# Nanobody variants against a SWIM-type domain-containing protein

The starting design was a nanobody (VHH) that lay across a mostly helical face of a SWIM-type domain-containing protein, touching it with all three CDR loops. All structures here were computed, and every binding outcome was inferred from them rather than measured.

Target sequence: MSMNKISWKTRRKAYWLFKNGKVKKEIESPKRIHFTILNDTEDKQVMYDKNKDSWSCDCRYYALKLKDCSHILASKLFMEEEENAG

Starting design: EVQLVESGGGLVQPGGSLRLSCAASGFTFSIALMSWVRQAPGKGLEWVATIDAAFGLIYYVDSVKGRFTISRDNAKKSLYLQMNSLRAEDTAVYYCARERRLGGRPIPLDGITHRGQGTLVTVSS

In silico complex, binder last:
């Protein structure tokens, strides 16, 4: 199984979003976790499907590329930090 | 609880190959920073390879580049190390490890939060 290489720009933006408190975990259910990524103009919605172990985002980058966007990556960083703290 | 269980070690001749497996549970495997580390008899831990699932990055210590391949299977929650062109200096107990992130890159060994019991690899004529 190969991993798609994520650009430096996307990784840098994801880290910035995470460190600056832009990621909010809205709802966690047995099957799904929903995140909001705060933005000055329009917040983005990220969903993690626990059963499929899959991530999605409503942003244009994800819709066009079907690759992890900065919003998904920031949410992954948030979730891992939460799991490490628990 | 976090559990990591390594398997696939054994005795192999120089130039041979082995594939190590690590079964993981108790955490979200698909976003985890995972590594293989090893300990030769009488020596300290040595970092071997890291797969950073969240950023899609893979790193190797120079001595194994081109010979070892780290990979993972999210559906099976398993981490793998394919070891080819094995040498006597590769003899060690190999551990699967989970690490904390420290910025955008792993810091070898310092970030280990969990590791398994290890699997022994012996490369000998």
């Amino acid at each position: 199984m190969s991993m798609n290489k994520i650009s430096w720009k996307t990784r840098r933006k994801a880290y910035w979003l995470f460190k600056n408190g832009k990621v909010k975990k809205e709802i966690e259910s047995p099957k799904r976790i929903h995140f909001t990524i705060l933005n000055d103009t329009e917040d983005k919605q990220v969903m993690y499907d626990k059963n499929k172990d899959s991530w999605s985002c409503d942003c244009r980058y994800y819709a066009l590329k079907l690759k992890d966007c900065s919003h998904i990556l920031a949410s992954k960083l948030f979730m891992e930090e939460e799991e490490n703290a628990g | 609880e976090v559990q990591l269980v390594e398997s696939g070690g054994g005795l192999v001749q120089p130039g041979g190959s082995l594939r190590l497996s690590c079964a993981a549970s108790g955490f979200t495997f698909s976003i985890a920073l995972m590594s293989w580390v090893r300990q030769a008899p009488g020596k300290g831990l040595e970092w071997v390879a890291t797969i950073d699932a969240a950023f899609g990055l893979i790193y190797y210590v120079d001595s194994v580049k081109g010979r070892f391949t780290i990979s993972r299977d999210n559906a099976k929650k398993s981490l793998y190390l394919q070891m080819n062109s094995l040498r006597a200096e590769d003899t060690a107990v190999y551990y699967c490890a989970r690490e904390r992130r420290l910025g955008g890159r792993p810091i070898p060994l310092d970030g280990i939060t969990h590791r398994g019991q290890g699997t022994l690899v012996t490369v000998s004529s």

Residues are numbered sequentially along each chain, not by an antibody scheme. In CDR1, Ile31 rested against target Trp55, Lys76, Met79 and Glu80, while Thr28 and Ser30 hydrogen-bonded to target Glu83 and Asp53, respectively. In CDR2, Ala54, Phe55 and Leu57 together covered target Lys76, Leu77 and Arg11. In CDR3, Arg98 and Arg101 formed salt bridges with target Glu83 and Glu80, respectively, and Arg100 lay against target Asn84. Each trial made one mutation in the parent, meaning the best design up to that point.

## The loops around the target's Leu73–Asn84 stretch

Trial 1 made Thr28→Phe in CDR1, where the threonine touched target Tyr48 and Met79 and hydrogen-bonded to Glu83 through both backbone and side chain. Predicted affinity fell. The variant could not be placed reliably on the target, so its contacts were unknown. Loss of the hydroxyl that bonded to Glu83 may have contributed, as may the bulk of a rigid ring.

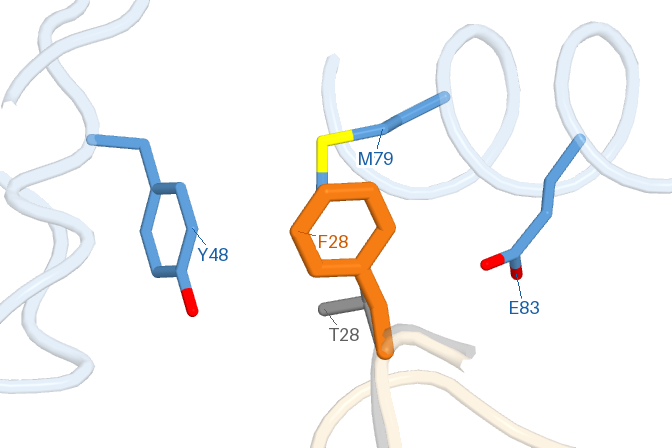
Thr28→Phe beside target Tyr48, Met79 and Glu83, with the old side chain in gray, the new one in orange and target residues in blue. In every panel, a dashed line is a polar contact in that particular model; the text goes by what most predictions agree on, which may be fewer bonds.

Trial 2 introduced Asp52→Ile at a CDR2 position that had no consistent contact with the target. The variant came out behind in the prediction and had no dependable binding geometry. Direct contacts did not explain this, although the aspartate may have helped to shape the loop.

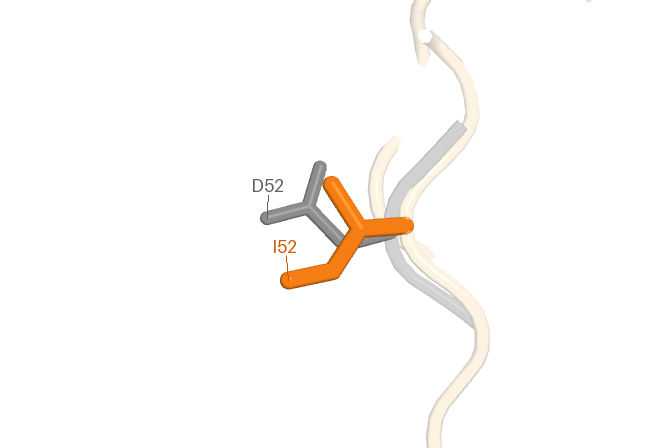
Asp52→Ile, with the variant laid onto the parent's pose and no target residue near enough to be drawn.

In trial 3, Thr28→Lys replaced the threonine that met target Tyr48, Met79 and Glu83. Predicted affinity was lower, and the nanobody's placement was uncertain. Lysine can pair with glutamate in principle, but here it was apparently a poor substitute for a short side chain already bonded to Glu83.

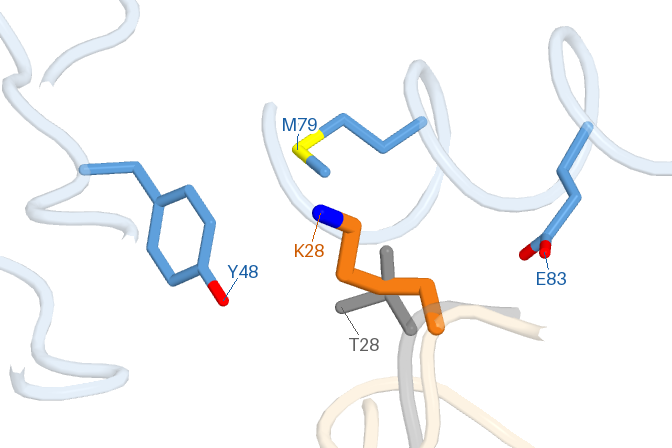
Thr28→Lys beside target Tyr48, Met79 and Glu83.

Trial 4 tested Phe55→Val in CDR2, where the ring lay against target Arg11 and Leu77. The mutation was predicted to diminish binding, and no trustworthy model of the complex emerged. Valine is also hydrophobic, but it is short and branches next to the backbone, so it may not have reached the same surface.

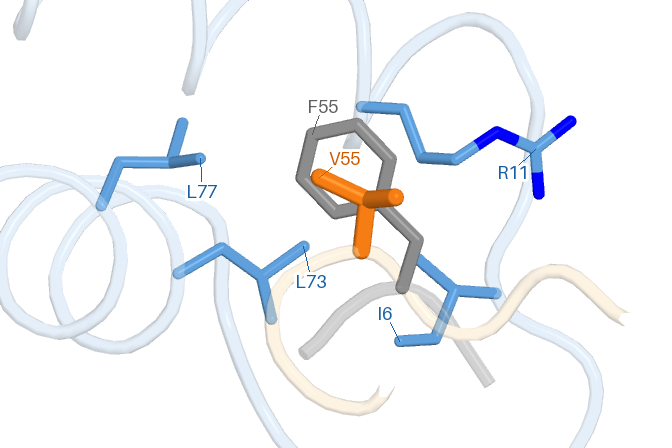
Phe55→Val among target Ile6, Arg11, Leu73 and Leu77.

Trial 5 made Leu33→Tyr, changing a CDR1 residue that only grazed target Glu80. This was predicted to be harmful. With the binding orientation unresolved, the cause was unclear, though the larger ring might have crowded the neighbouring loops.

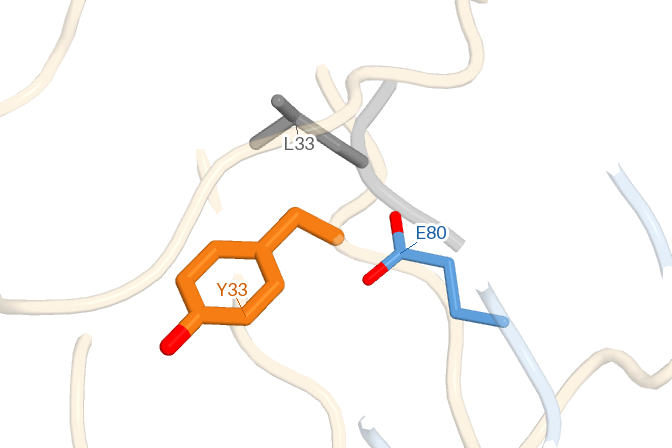
Leu33→Tyr near target Glu80.

In trial 6, Ser30→Asp replaced the CDR1 serine that hydrogen-bonded to target Asp53. Predicted affinity fell, and the model offered no reliable arrangement of the two chains. The mutation exchanged a hydrogen-bond donor for a negative charge, which would probably repel the target's aspartate.

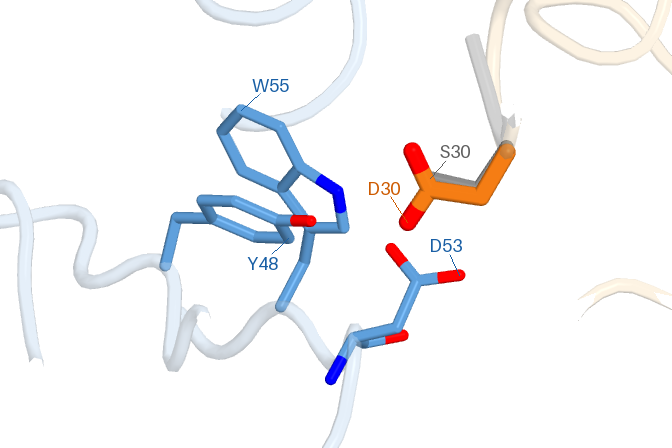
Ser30→Asp, with the variant laid onto the parent's pose near target Tyr48, Asp53 and Trp55.

Trial 7 tested Ala53→Val at a CDR2 position with no persistent target contact. Predicted affinity was about unchanged, and the parent was retained. The valine found no steady partner either. Elsewhere, binder Ser30 added hydrogen bonds with target Asp53 and Trp55, and binder Phe55 reached target Tyr15, without evident net benefit. The position seemed to have room for a small increase in size.

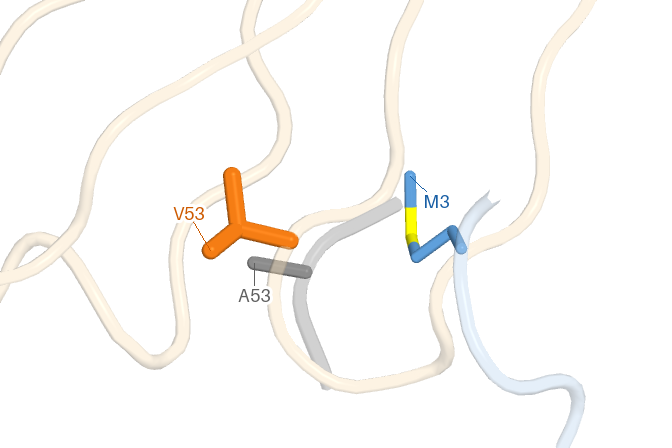
Ala53→Val near target Met3.

Trial 8 made Arg101→Lys in CDR3, where the arginine lay against target Leu77 and Glu80 and formed a salt bridge with the latter. The variant came out behind in the prediction, with no well-defined position on the target. Because the charge was preserved, arginine's longer reach or broad guanidinium group probably mattered.

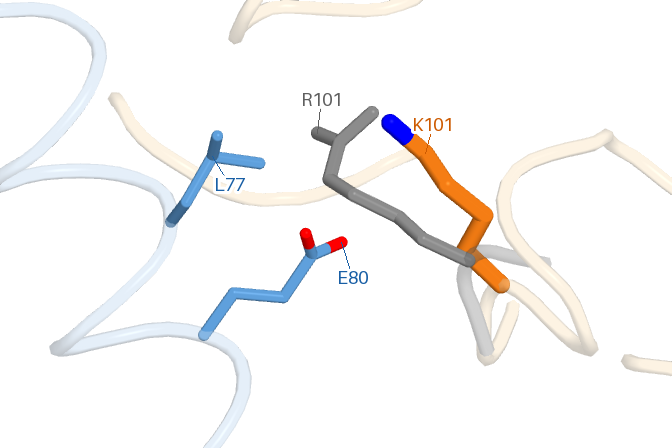
Arg101→Lys beside target Leu77 and Glu80.

In trial 9, Phe55→Leu replaced the ring that touched target Arg11 and Leu77. Predicted affinity rose, and this variant became the parent. Leu55 kept the contact with Leu77, and both it and binder Gly56 formed backbone hydrogen bonds to Arg11. Taken with the valine result, this suggested that leucine was long enough to reach the hydrophobic surface yet compact enough to let the backbone approach the arginine.

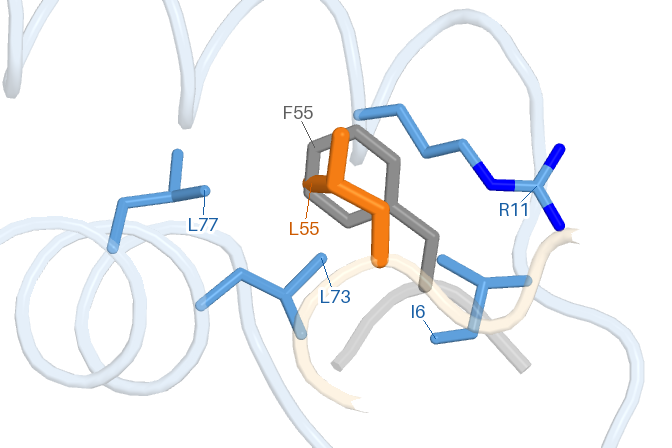
Phe55→Leu among target Ile6, Arg11, Leu73 and Leu77.

Trial 10 applied Thr28→Lys to the Leu55 parent, in which the threonine touched target Met79 and retained its hydrogen bonds to Glu83. Predicted affinity was far lower, and the complex could not be modelled with confidence. Lysine was thus disfavored in both backgrounds, which pointed to a poor local fit.

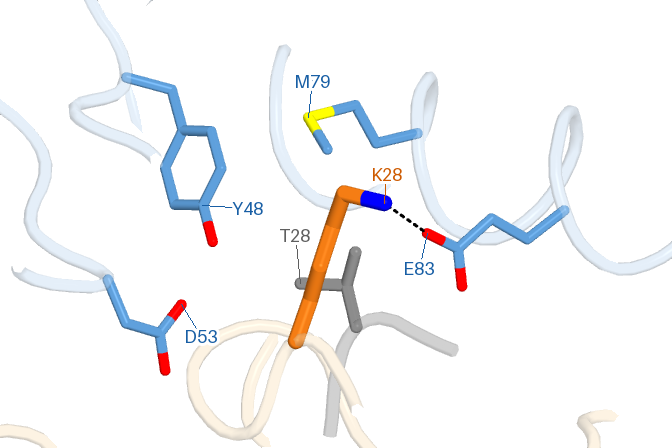
Thr28→Lys among target Tyr48, Asp53, Met79 and Glu83.

## CDR3 and CDR2 at target Asn84 and the Trp8–Tyr15 helix

Trial 11 introduced Glu99→Gly in CDR3, where the glutamate bonded to target Asn84 through its backbone. The mutation was predicted to boost binding and was carried forward. Glycine kept that hydrogen bond, and binder Thr113 came into contact with Asn84. Removing a negative charge near an acidic stretch of the target may have helped, or the more flexible backbone may have let the loop settle.

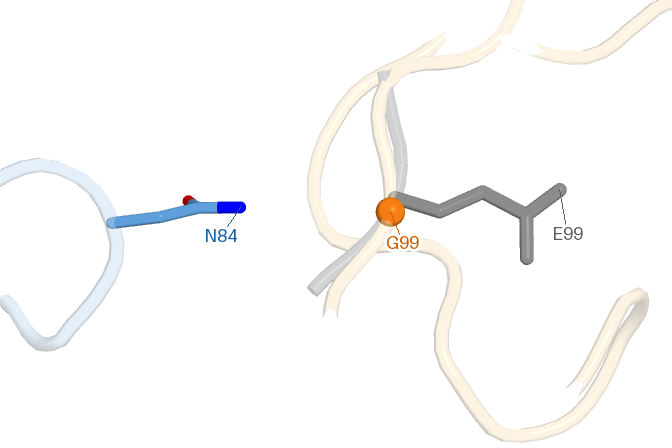
Glu99→Gly beside target Asn84.

Trial 12 made Gly104→Leu, at a CDR3 glycine whose backbone hydrogen-bonded to target Tyr15. The variant came out ahead in the prediction and became the parent. In place of that bond, Leu104 rested against target Trp8 and Tyr15. Binder Leu57 also reached Trp8, and binder Leu55 settled against target Arg11. Covering the aromatic rings with a nonpolar side chain was the likely source of the gain.

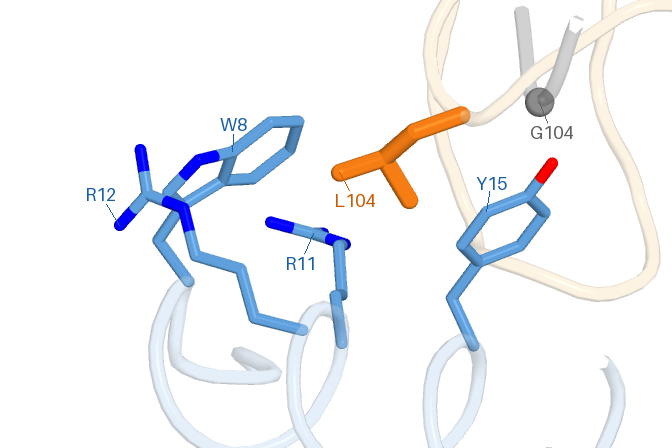
Gly104→Leu, with the old binder laid onto the new pose among target Trp8, Arg11, Arg12 and Tyr15.

In trial 13, Gly56→Arg replaced the CDR2 glycine whose backbone bonded to target Arg11. Predicted affinity fell. The arginine kept that bond, touched target Ile6 and formed a salt bridge with target Asp68, but binder Thr113 lost a hydrogen bond to target Asn84. The added contacts may not have repaid the cost of ordering a long side chain, or of losing glycine's backbone freedom.

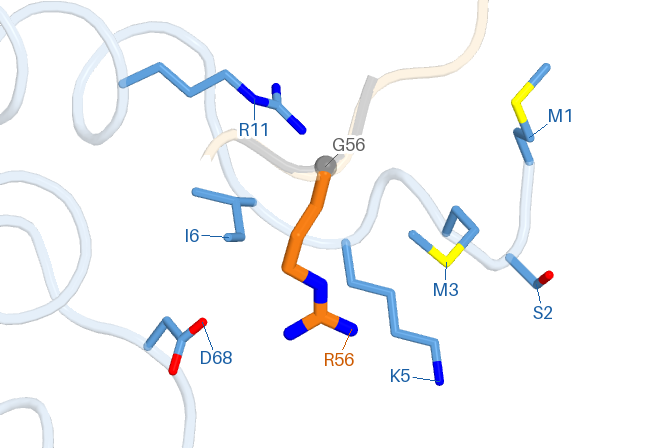
Gly56→Arg among target Met1, Ser2, Met3, Lys5, Ile6, Arg11 and Asp68.

Trial 14 tested Arg98→Asn in CDR3, where the arginine formed a salt bridge with target Glu83 and lay against Asn84. This was predicted to be very harmful. Asn98 made no lasting target contact. Binder Gly99 and Thr113 lost their hydrogen bonds to Asn84, although binder Arg100 moved against it, and binder Leu55 lost its packing with target Arg11. Arg98 therefore appeared both to supply a charge pair and to hold the surrounding interface in position.

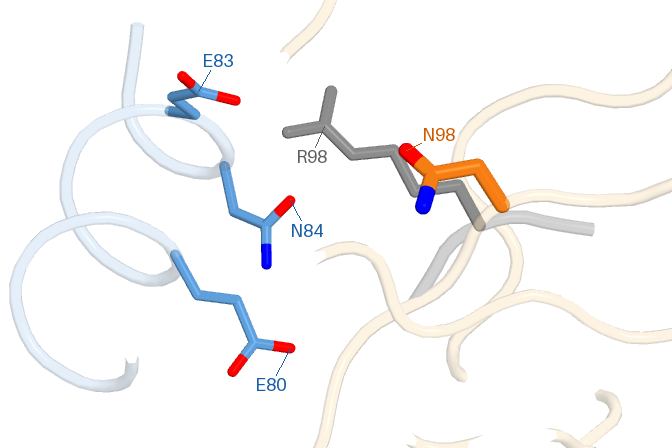
Arg98→Asn near target Glu80, Glu83 and Asn84.

## Positions facing target Lys76–Glu83

Trial 15 made Arg101→Ile. In this parent, the arginine lay against target Tyr15 and Leu77, without its original salt bridge to Glu80. Predicted affinity fell sharply. Isoleucine kept only the Leu77 contact, and binder Leu57 lost target Trp8 while binder Leu104 gained target Arg12. As neither lysine nor isoleucine had substituted well, the position seemed to need arginine's combination of length and a flat, charged tip.

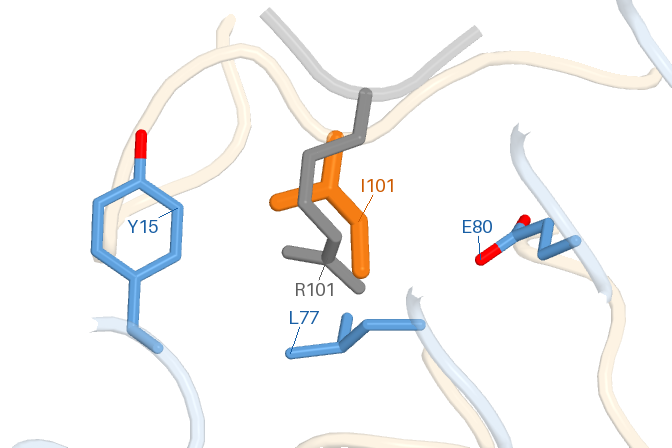
Arg101→Ile among target Tyr15, Leu77 and Glu80.

In trial 16, Ala54→Lys replaced the CDR2 alanine that touched target Lys76. Predicted affinity was lower. The new lysine kept that contact and formed a salt bridge with target Glu80, while binder Arg98 and Arg100 gained contacts around target Glu83 and Asn84. However, binder Ile31 parted from target Trp55, Leu55 parted from target Leu77, and Thr113 lost its bond to target Asn84. Making room for lysine probably cost more in nonpolar packing than the charge pair returned.

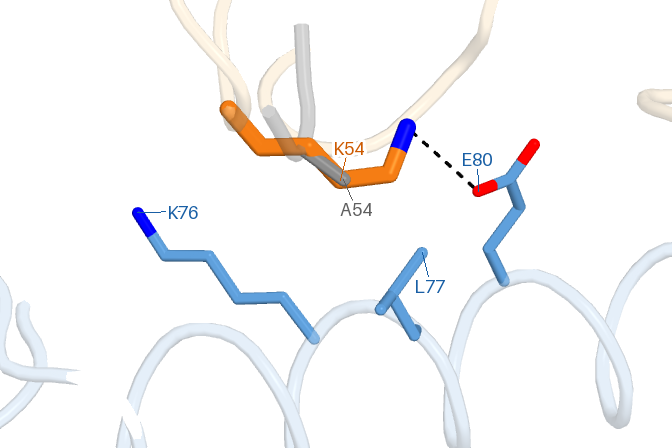
Ala54→Lys beside target Lys76, Leu77 and Glu80.

Trial 17 introduced Thr28→Arg, where the threonine touched target Met79 and hydrogen-bonded to Glu83. The variant came out about level in the prediction and was not carried forward. Arg28 kept the backbone bond and lay along Met79 and Glu83, but sat close to the like charge of target Lys50. Elsewhere contacts were traded: among other shifts, binder Asn74 replaced Ser30 as the partner of target Asp53, Ala54 gained target Leu77, and Ile31 lost target Trp55. Gains and losses plausibly cancelled, and positive charge alone could not explain the lysine results at this position.

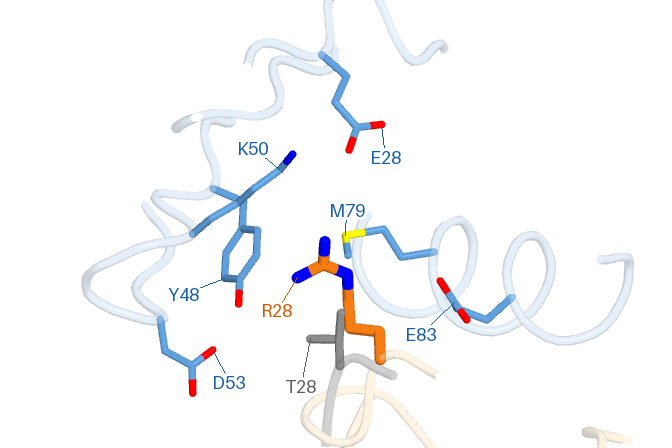
Thr28→Arg among target Glu28, Tyr48, Lys50, Asp53, Met79 and Glu83.

Trial 18 tested Leu33→Arg at the CDR1 leucine that made only glancing contact with target Glu80. The mutation was predicted to diminish binding. Arg33 lay against Glu80 without forming a salt bridge. Binder Ala54 gained target Leu77 and Arg98 bonded to target Asn84, but binder Gly56 and Thr113 lost their hydrogen bonds to target Arg11 and Asn84, respectively. Together with the tyrosine result, this suggested that larger side chains here disturbed the adjacent loops.

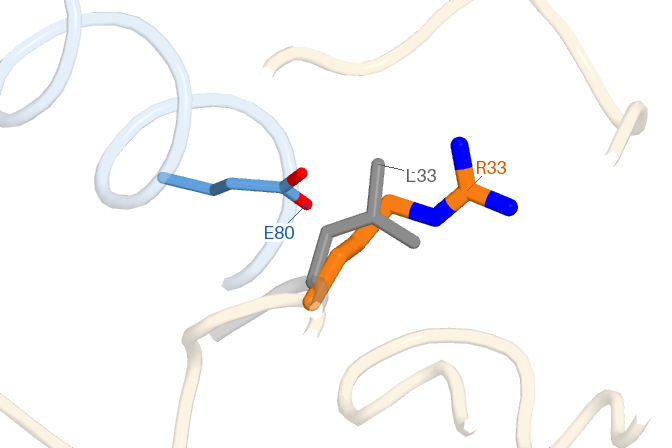
Leu33→Arg near target Glu80.

## The interface as a whole

The best design was the variant from trial 12, which carried Phe55→Leu, Glu99→Gly and Gly104→Leu. Its predicted affinity was far higher than that of the starting design, and its interface was modelled with confidence.

Final design: EVQLVESGGGLVQPGGSLRLSCAASGFTFSIALMSWVRQAPGKGLEWVATIDAALGLIYYVDSVKGRFTISRDNAKKSLYLQMNSLRAEDTAVYYCARGRRLGLRPIPLDGITHRGQGTLVTVSS

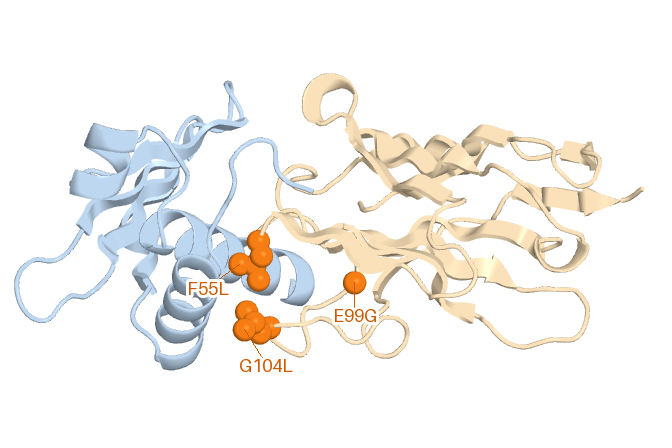
The whole final complex, with the target in pale blue, the binder in pale orange and the side chains that differ from the start as orange spheres.

The predictions favored a binder that combined nonpolar cover with well-placed polar anchors. Leucine suited binder position 55, against target Arg11, Leu73 and Leu77, and position 104, against target Trp8 and Tyr15. Binder Ile31 and Leu57 added nonpolar contact, although neither was varied. Arginine was preferred at position 98, paired with target Glu83, and at 101, spanning target Tyr15 and Leu77. Small hydroxyl side chains at 28 and 30 matched target Glu83 and Asp53, with arginine also tolerated at 28. Alanine at 54 and glycine at 56 and 99 were favored over the longer, charged alternatives.

The predictions disfavored shortening either arginine anchor, valine at 55, phenylalanine or lysine at 28, an acid facing target Asp53, added bulk at 33, and isoleucine in place of binder Asp52. New salt bridges from positions 54 and 56 came with lower predicted affinity, so the models favored preserving the existing packing and hydrogen bonds over adding charge pairs at their expense.